# Shaping a minibinder against the MutS2 Smr domain

The target is the Smr domain of the endonuclease MutS2 from Thermotoga maritima.

Target sequence: IDIRGMTVEEAEPVVKKFIDDLMMNGISKGYIIHGKGTGKLASGVWEILRKDKRVVSFRFGTPSEGGTGVTVVEVK

Starting binder, 83 residues: GKIRYIEVTQLPNGNLRLEVIFDDDLASRLMDVMRDLLDGADYEMAYYKLPGGIARAIYILAADAVKKISPKALKEYVIEELQ

Co-folded model of the target and the binder:
């Protein structure tokens, strides 16, 4: 999903729905495009993912995945 | 919360690998410390949730981005910042 330009408050329901959609479709890996900026949106996304019990792990993307502008999330 | 394990090693290409296992309540502080330390430079990060409210984080840092700090000095810096 692409959440660039959102505030953390705006992104929260979108990210939670995205995780729900991954679970419902049996997809274990998702890509969240947040951009680099100051890093505030990325940090906010990580807090959302850290607190979500369905999330197993998350990381920055590899260069081919979009680098530090992307978080790759793994779900149960 | 507390740090349960921390290790910094220098990789063959000169980059630093930081591995830390810690009580999850330190996560926000750790992420802030690392973002501030790197000051906009790119880095690799992975975060793993472990049982019992514990987390494991792996950071790969370019030596130039951290002013060529030694592994020992980086480890001490992170410990100090999380206390």
């Amino acid at each position: 999903i692409d959440i660039r330009g959102m505030t953390v408050e705006e992104a929260e329901p979108v990210v939670k729905k995205f995780i729900d959609d991954l679970m419902m479709n049996g997809i274990s890996k998702g890509y969240i495009i947040h951009g680099k900026g100051t890093g505030k949106l990325a940090s906010g996304v990580w807090e959302i993912l850290r607190k979500d019990k369905r999330v197993v792990s998350f990381r920055f993307g590899t260069p081919s995945e979009g680098g530090t502008g992307v978080t790759v999330v793994e779900v149960k | 919360g507390k740090i349960r394990y921390i290790e910094v090693t220098q990789l063959p290409n000169g980059n630093l690998r930081l591995e830390v296992i810690f009580d999850d309540d330190l996560a926000s502080r750790l992420m802030d410390v690392m973002r501030d330390l790197l000051d906009g430079a790119d880095y690799e990060m992975a975060y793993y949730k472990l049982p019992g409210g514990i987390a494991r984080a792996i950071y790969i840092l370019a030596a130039d981005a951290v002013k060529k700090i030694s592994p020992k000095a980086l480890k001490e810096y992170v410990i100090e910042e999380l206390q």

The target's site spans a helix carrying S43, W46, E47 and R50, a strand running from V56 to F60, and loop residues including K36, D52, V55 and T68. The binder meets it with helix 1, strand 3 and the loop between them.

All structures and outcomes here are computed, so each verdict reflects a predicted interface and not a measured affinity. Every variant is made from, and compared with, the best design so far, called the incumbent.

## Strand 3 and its surroundings

Problem: Binder S28, in helix 1, hydrogen bonds to target E47. Binder M45, in strand 3, rests against target W46, F58 and F60 and pairs with the F60 backbone. Does S28Q/M45V reduce predicted affinity?

Solution: Yes, predicted affinity decreases. Q28 only grazes target E47, and V45 loses both F58 and the backbone bond. Binder M31, D42 and K49 also lose contacts. Valine may be too short for this aromatic patch, though either replacement could be responsible.

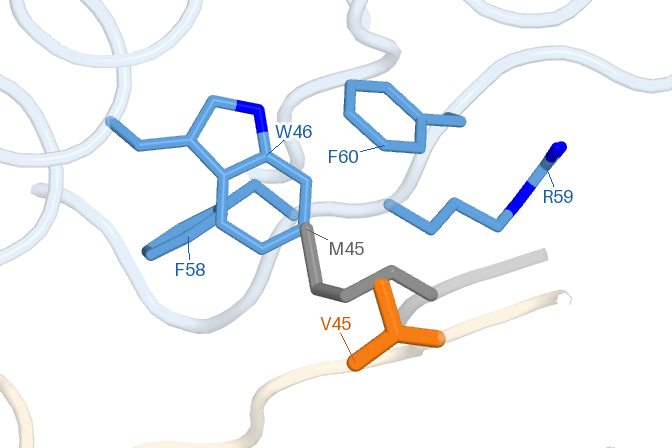
M45V is shown with the old side chain in gray, the new one in orange, and target W46, F58, R59 and F60 in blue. Here and below, any dashes link polar atoms that lie close in one sampled model; some don't hold up in repeat predictions, and the text doesn't count them.

Problem: Binder K49, in strand 3, hydrogen bonds to the target backbone at L49, R50, D52 and V55, and its own backbone pairs with target V56. Is modelled binding lower or higher after K49L?

Solution: Neither; it is predicted to be essentially the same, and lysine stays. Leucine keeps the backbone pairing and lies against target R50, V55 and F58. Nonpolar contact may offset the lost side-chain hydrogen bonds.

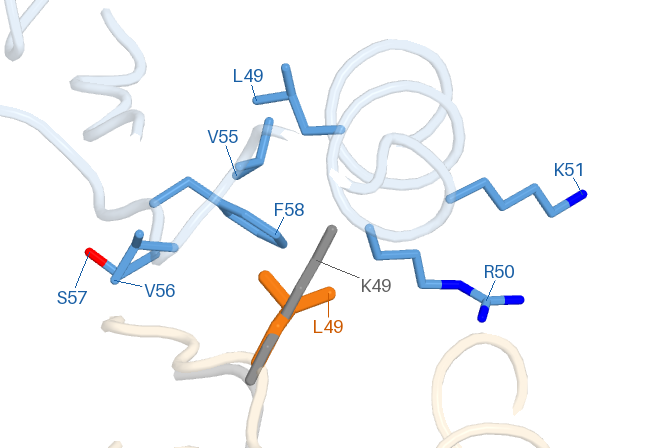
Binder K49L is shown with target residues including R50, V55, V56 and F58.

Problem: K49R/G52N changes that same backbone-binding lysine and a binder loop glycine with no lasting target contact. Would this variant be expected to bind more weakly than the incumbent, or more strongly?

Solution: More strongly, by prediction, and both replacements are carried forward. R49 hydrogen bonds to the target backbone at R50, D52 and V55 and still pairs with V56, while N52 finds no regular partner. Arginine's broad, hydrogen-donating tip plausibly suits the carbonyls at the end of the target helix, but its effect cannot be separated from that of G52N.

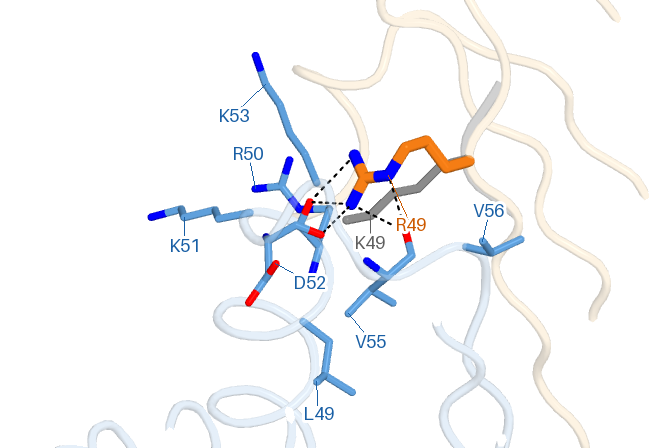
K49R is shown with target residues including R50, D52, V55 and V56.

Problem: Binder Y47, in strand 3, lies against target R50 and F58 and pairs with the F58 backbone. Does Y47E reduce computed affinity?

Solution: Yes, computed affinity falls. The glutamate keeps the F58 contacts and forms a salt bridge with target R50, but binder D24 loses its hold on that arginine, including its own salt bridge. The new acid appears to compete for a partner that is already engaged.

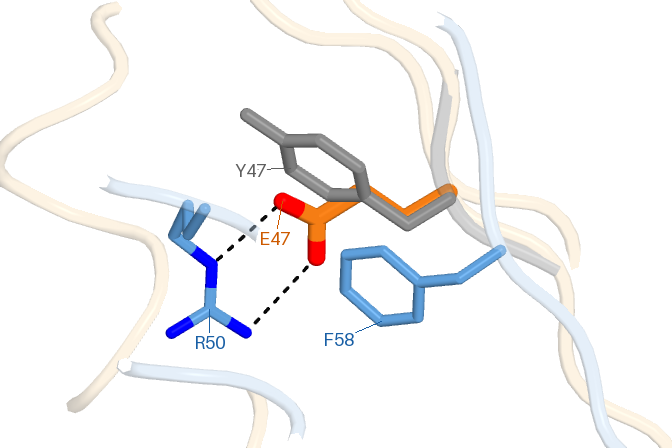
Y47E is shown with target R50 and F58.

Problem: Binder loop residue Y43 touches target F60, while binder M45 contacts target W46, F58, R59 and F60. Is predicted binding lower or higher after Y43M/M45D?

Solution: Much lower, in the prediction. No reliable bound arrangement emerges, so the new contacts are unknown. Burying aspartate among aromatic rings is probably costly, though losing the tyrosine may matter too.

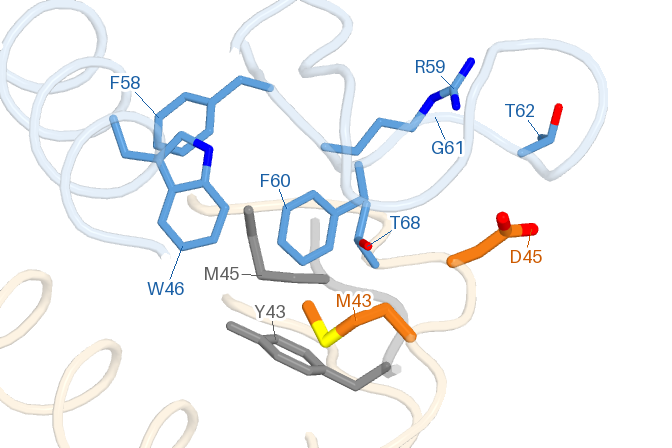
Y43M/M45D is laid onto the earlier design's pose, with target residues including W46, F58, R59 and F60.

## Around target R50, and the binder's outer loops

Problem: Binder A27, in helix 1, sits against target R50. Would the A27I variant be expected to bind more weakly than the incumbent, or more strongly?

Solution: Far more weakly, according to the model. I27 touches target W46 as well as R50, but binder M31 trades target F58 for S43. Binder S28 loses its bond to target R50, and binder D42 stops resting on target T68. The branched side chain probably keeps the helix from seating properly.

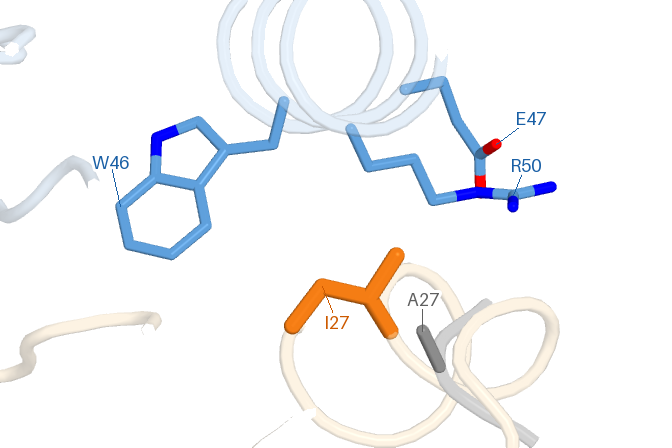
A27I is shown with target W46, E47 and R50.

Problem: Binder R49, in strand 3, bonds to the target backbone at R50, D52, V55 and V56. Does R49Y reduce predicted affinity?

Solution: Yes, predicted affinity drops sharply, and the binder cannot be placed with confidence. Lost hydrogen bonds alone are an unlikely explanation, since leucine matches lysine here. A rigid ring may fit poorly where those more adaptable side chains can settle.

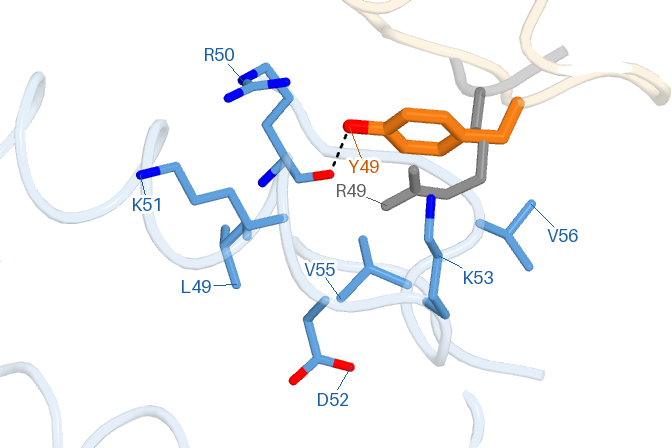
R49Y is shown with target residues including R50, D52, V55 and V56.

Problem: Binder N13 lies in a loop and has no consistent contact with the target. Is computed binding lower or higher after N13D?

Solution: Neither; computed binding is about the same, and asparagine stays. D13 also leaves the target alone, so its charge is probably too remote to matter.

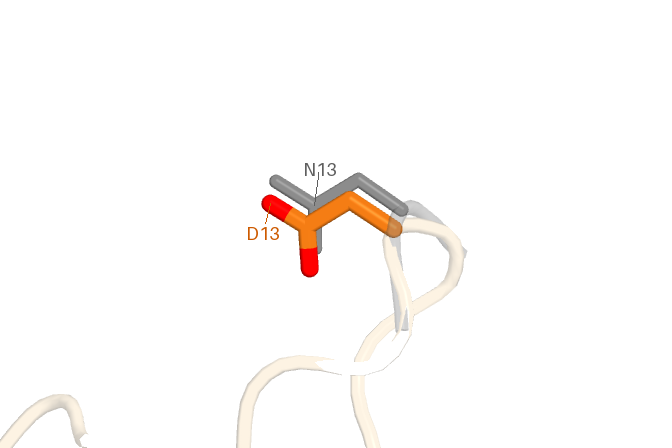
N13D is shown, with no target residue close enough to draw.

Problem: A27R puts a long, positive side chain in place of the helix 1 alanine that touches target R50. Should this variant be predicted to bind more weakly than the incumbent, or more strongly?

Solution: Far more weakly, the prediction says, with no dependable model of the complex. Repulsion from target R50 may contribute, but uncharged isoleucine also fares badly, so lack of room is the simpler shared explanation.

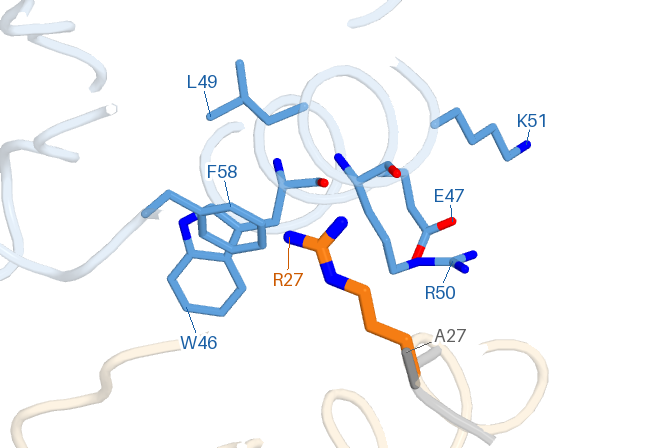
A27R is laid onto the earlier design's pose, with target residues including W46, E47, R50 and F58.

Problem: Y47V exchanges the strand 3 ring lying against target R50 and F58 for a small, branched side chain. Does it reduce modelled affinity?

Solution: Yes, modelled affinity decreases greatly, and the binder's position becomes uncertain. Valine generally suits strands, but it may lack the reach and flat surface needed to cover target F58.

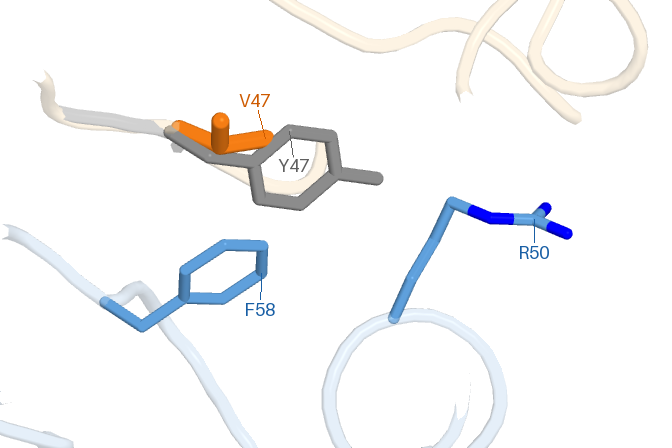
Y47V is shown with target R50 and F58.

Problem: Binder K2, in a loop at the start of the chain, makes no sustained target contact. Is predicted binding lower or higher after K2E?

Solution: Neither; the prediction is essentially unchanged, and the incumbent stands. E2 has no stable partner on the target either, which probably explains why a charge reversal is tolerated.

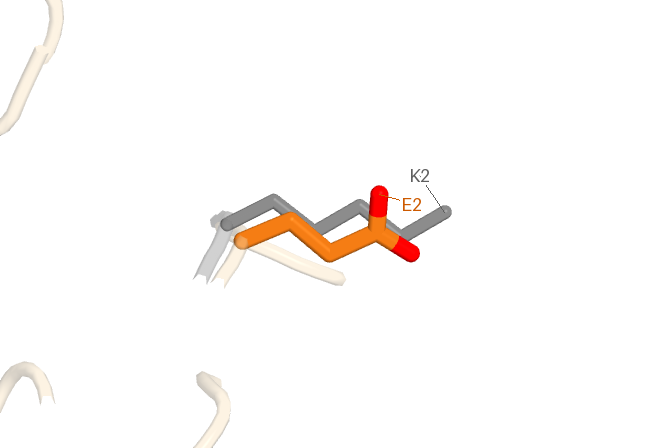
K2E is shown, with no target residue near enough to appear.

Problem: In the incumbent, S28 of helix 1 hydrogen bonds to target E47 and R50. Would the S28D variant be expected to bind more weakly, or more strongly?

Solution: More weakly, as modelled. D28 forms a salt bridge with target R50 but sits near the like charge of target E47, and binder D24 loses its contacts with R50. As with Y47E, an added acid seems to displace an existing one. Neutral serine can serve both charged neighbours without repelling either.

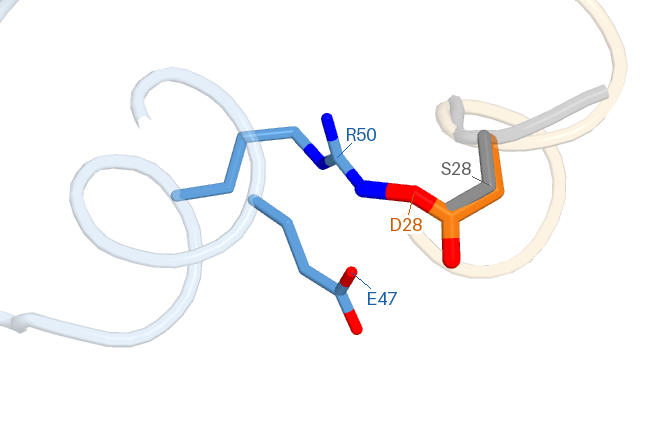
S28D is shown with target E47 and R50.

Problem: Y47D places a short acid in strand 3, where tyrosine meets target R50 and F58. Does it reduce predicted affinity?

Solution: Yes, predicted affinity falls steeply, leaving no trustworthy picture of the contacts. Like valine, aspartate may be too short to cover target F58. That would fit the milder loss with the longer glutamate, which still reaches it.

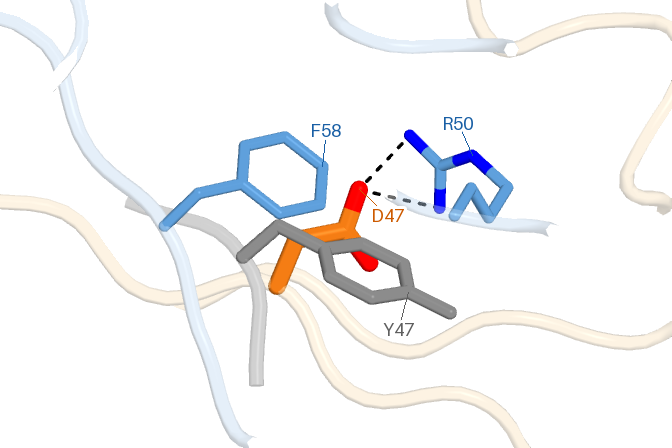
Y47D is shown with target R50 and F58.

## The flanks of the interface and the binder's strand 1

Problem: Binder loop residue D42 forms a salt bridge with target K36 and touches T68. Binder Y48, in strand 3, leans on target S57. Is computed binding lower or higher after D42K/Y48Q?

Solution: Lower, as computed. K42 has no lasting target contact, and Q48 merely brushes target V56 and S57. The lost salt bridge and the lost ring packing are both plausible causes, and this variant cannot distinguish them.

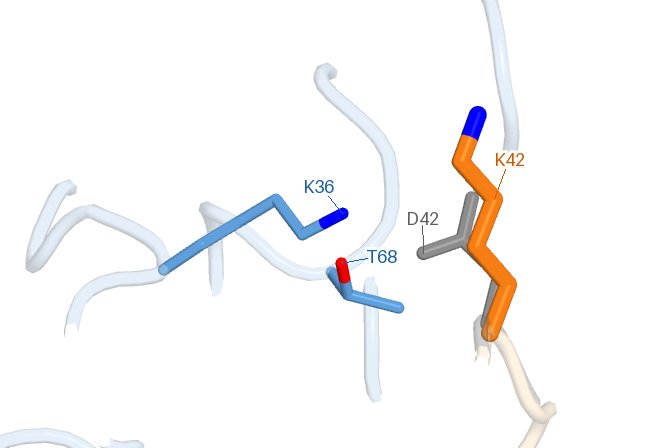
D42K is shown with target K36 and T68.

Problem: Binder Y5, in strand 1, does not regularly touch the target. Would the Y5F variant be predicted to bind more weakly than the incumbent, or more strongly?

Solution: Probably neither; the predictions are roughly equal, and tyrosine stays. F5 likewise remains out of steady contact, so the hydroxyl appears unimportant to the interface.

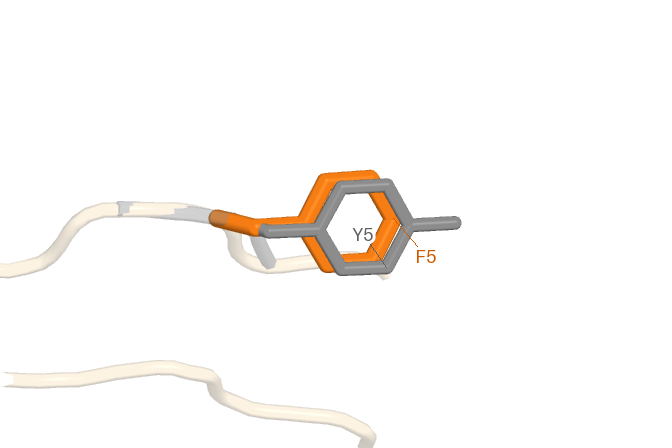
Y5F is shown, with no target residue within drawing range.

Problem: Binder R35, in helix 1, hydrogen bonds to target S43, while binder loop residue D42 pairs with target K36 and touches T68. Does R35E/D42N reduce modelled affinity?

Solution: Yes, modelled affinity declines. E35 makes only glancing contact with target S43 and W46, and N42 holds target K36 by a hydrogen bond instead of a salt bridge. Either change could account for the loss.

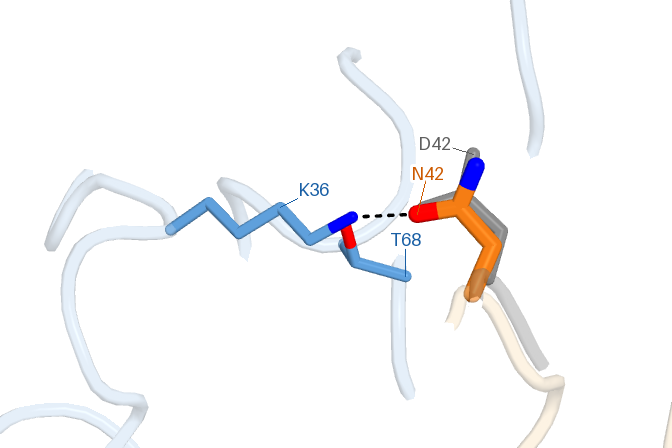
D42N is shown with target K36 and T68.

## The patch around target W46 and F58

Problem: Binder M31, in helix 1, nestles against target W46 and F58. Is predicted binding lower or higher after M31F?

Solution: Higher, by prediction, and M31F joins the incumbent. F31 touches the same aromatic residues. Elsewhere, the backbone of binder G40 gains a hydrogen bond to target K36, and binder D24 loses its packing against target R50. A broad, rigid ring probably fills the aromatic patch better than flexible methionine.

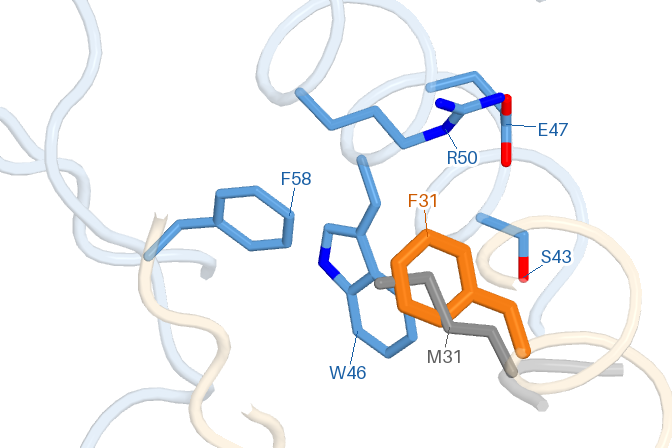
M31F is shown with target S43, W46, E47, R50 and F58.

Problem: Y47H puts histidine in place of the strand 3 tyrosine that contacts target R50 and F58. Would this variant be expected to bind more weakly than the incumbent, or more strongly?

Solution: More strongly, in the model, and the replacement is kept. H47 retains the packing and backbone bond with target F58 but leaves R50, which binder F31 now touches. A smaller ring may cover F58 while making room for F31, although histidine is tested only with F31 present.

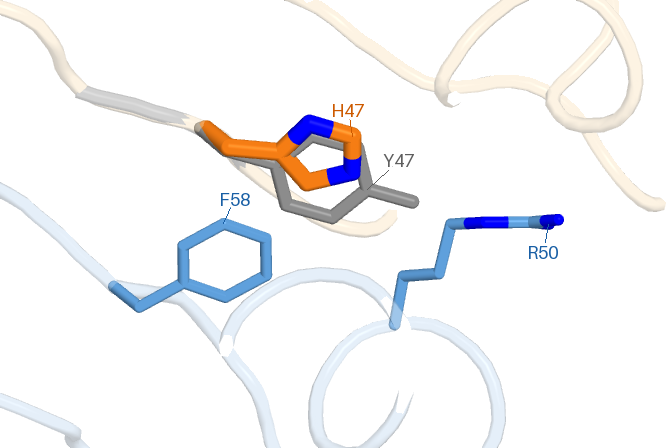
Y47H is shown with target R50 and F58.

## The interface as a whole

The best design overall carries M31F/Y47H/K49R/G52N. It is predicted to bind far better than the starting design, and its interface is modelled with confidence.

Final sequence: GKIRYIEVTQLPNGNLRLEVIFDDDLASRLFDVMRDLLDGADYEMAHYRLPNGIARAIYILAADAVKKISPKALKEYVIEELQ

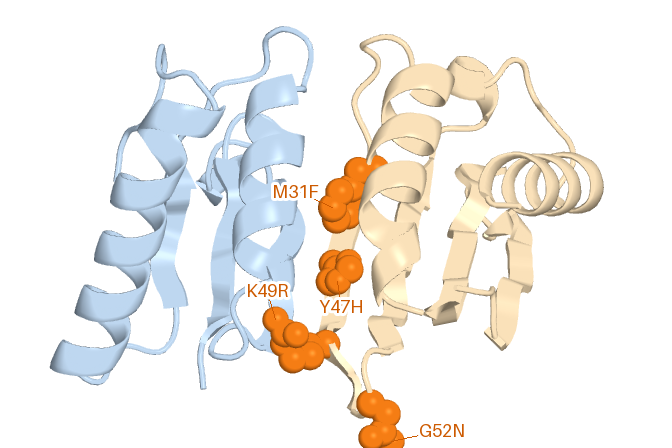
The final complex is shown with the target in pale blue, the binder in pale orange, and side chains that differ from the start as orange spheres.

The predictions favor a binder strand whose positions 45, 47 and 49 pair with the backbone of target F60, F58 and V56. They favor a long nonpolar side chain such as methionine at 45 and a ring at 47, with histidine best alongside F31. At 49, lysine and leucine are comparable, and arginine does better when accompanied by G52N.

In helix 1, they favor phenylalanine at 31 against target W46 and F58, a small residue at 27, and neutral serine at 28, leaving binder D24 as the acidic partner of target R50. On the flanks, binder R35, D42, Y43 and Y48 seem worth keeping for target S43, K36, F60 and S57, respectively, though the evidence there, as at 45, comes from paired replacements. The changes tried at binder positions 2, 5 and 13 make little difference.

The predictions argue against bulk at binder position 27, tyrosine at 49, short side chains at 47 and probably 45, and extra acids at 28 or 47 that can compete with D24 for target R50.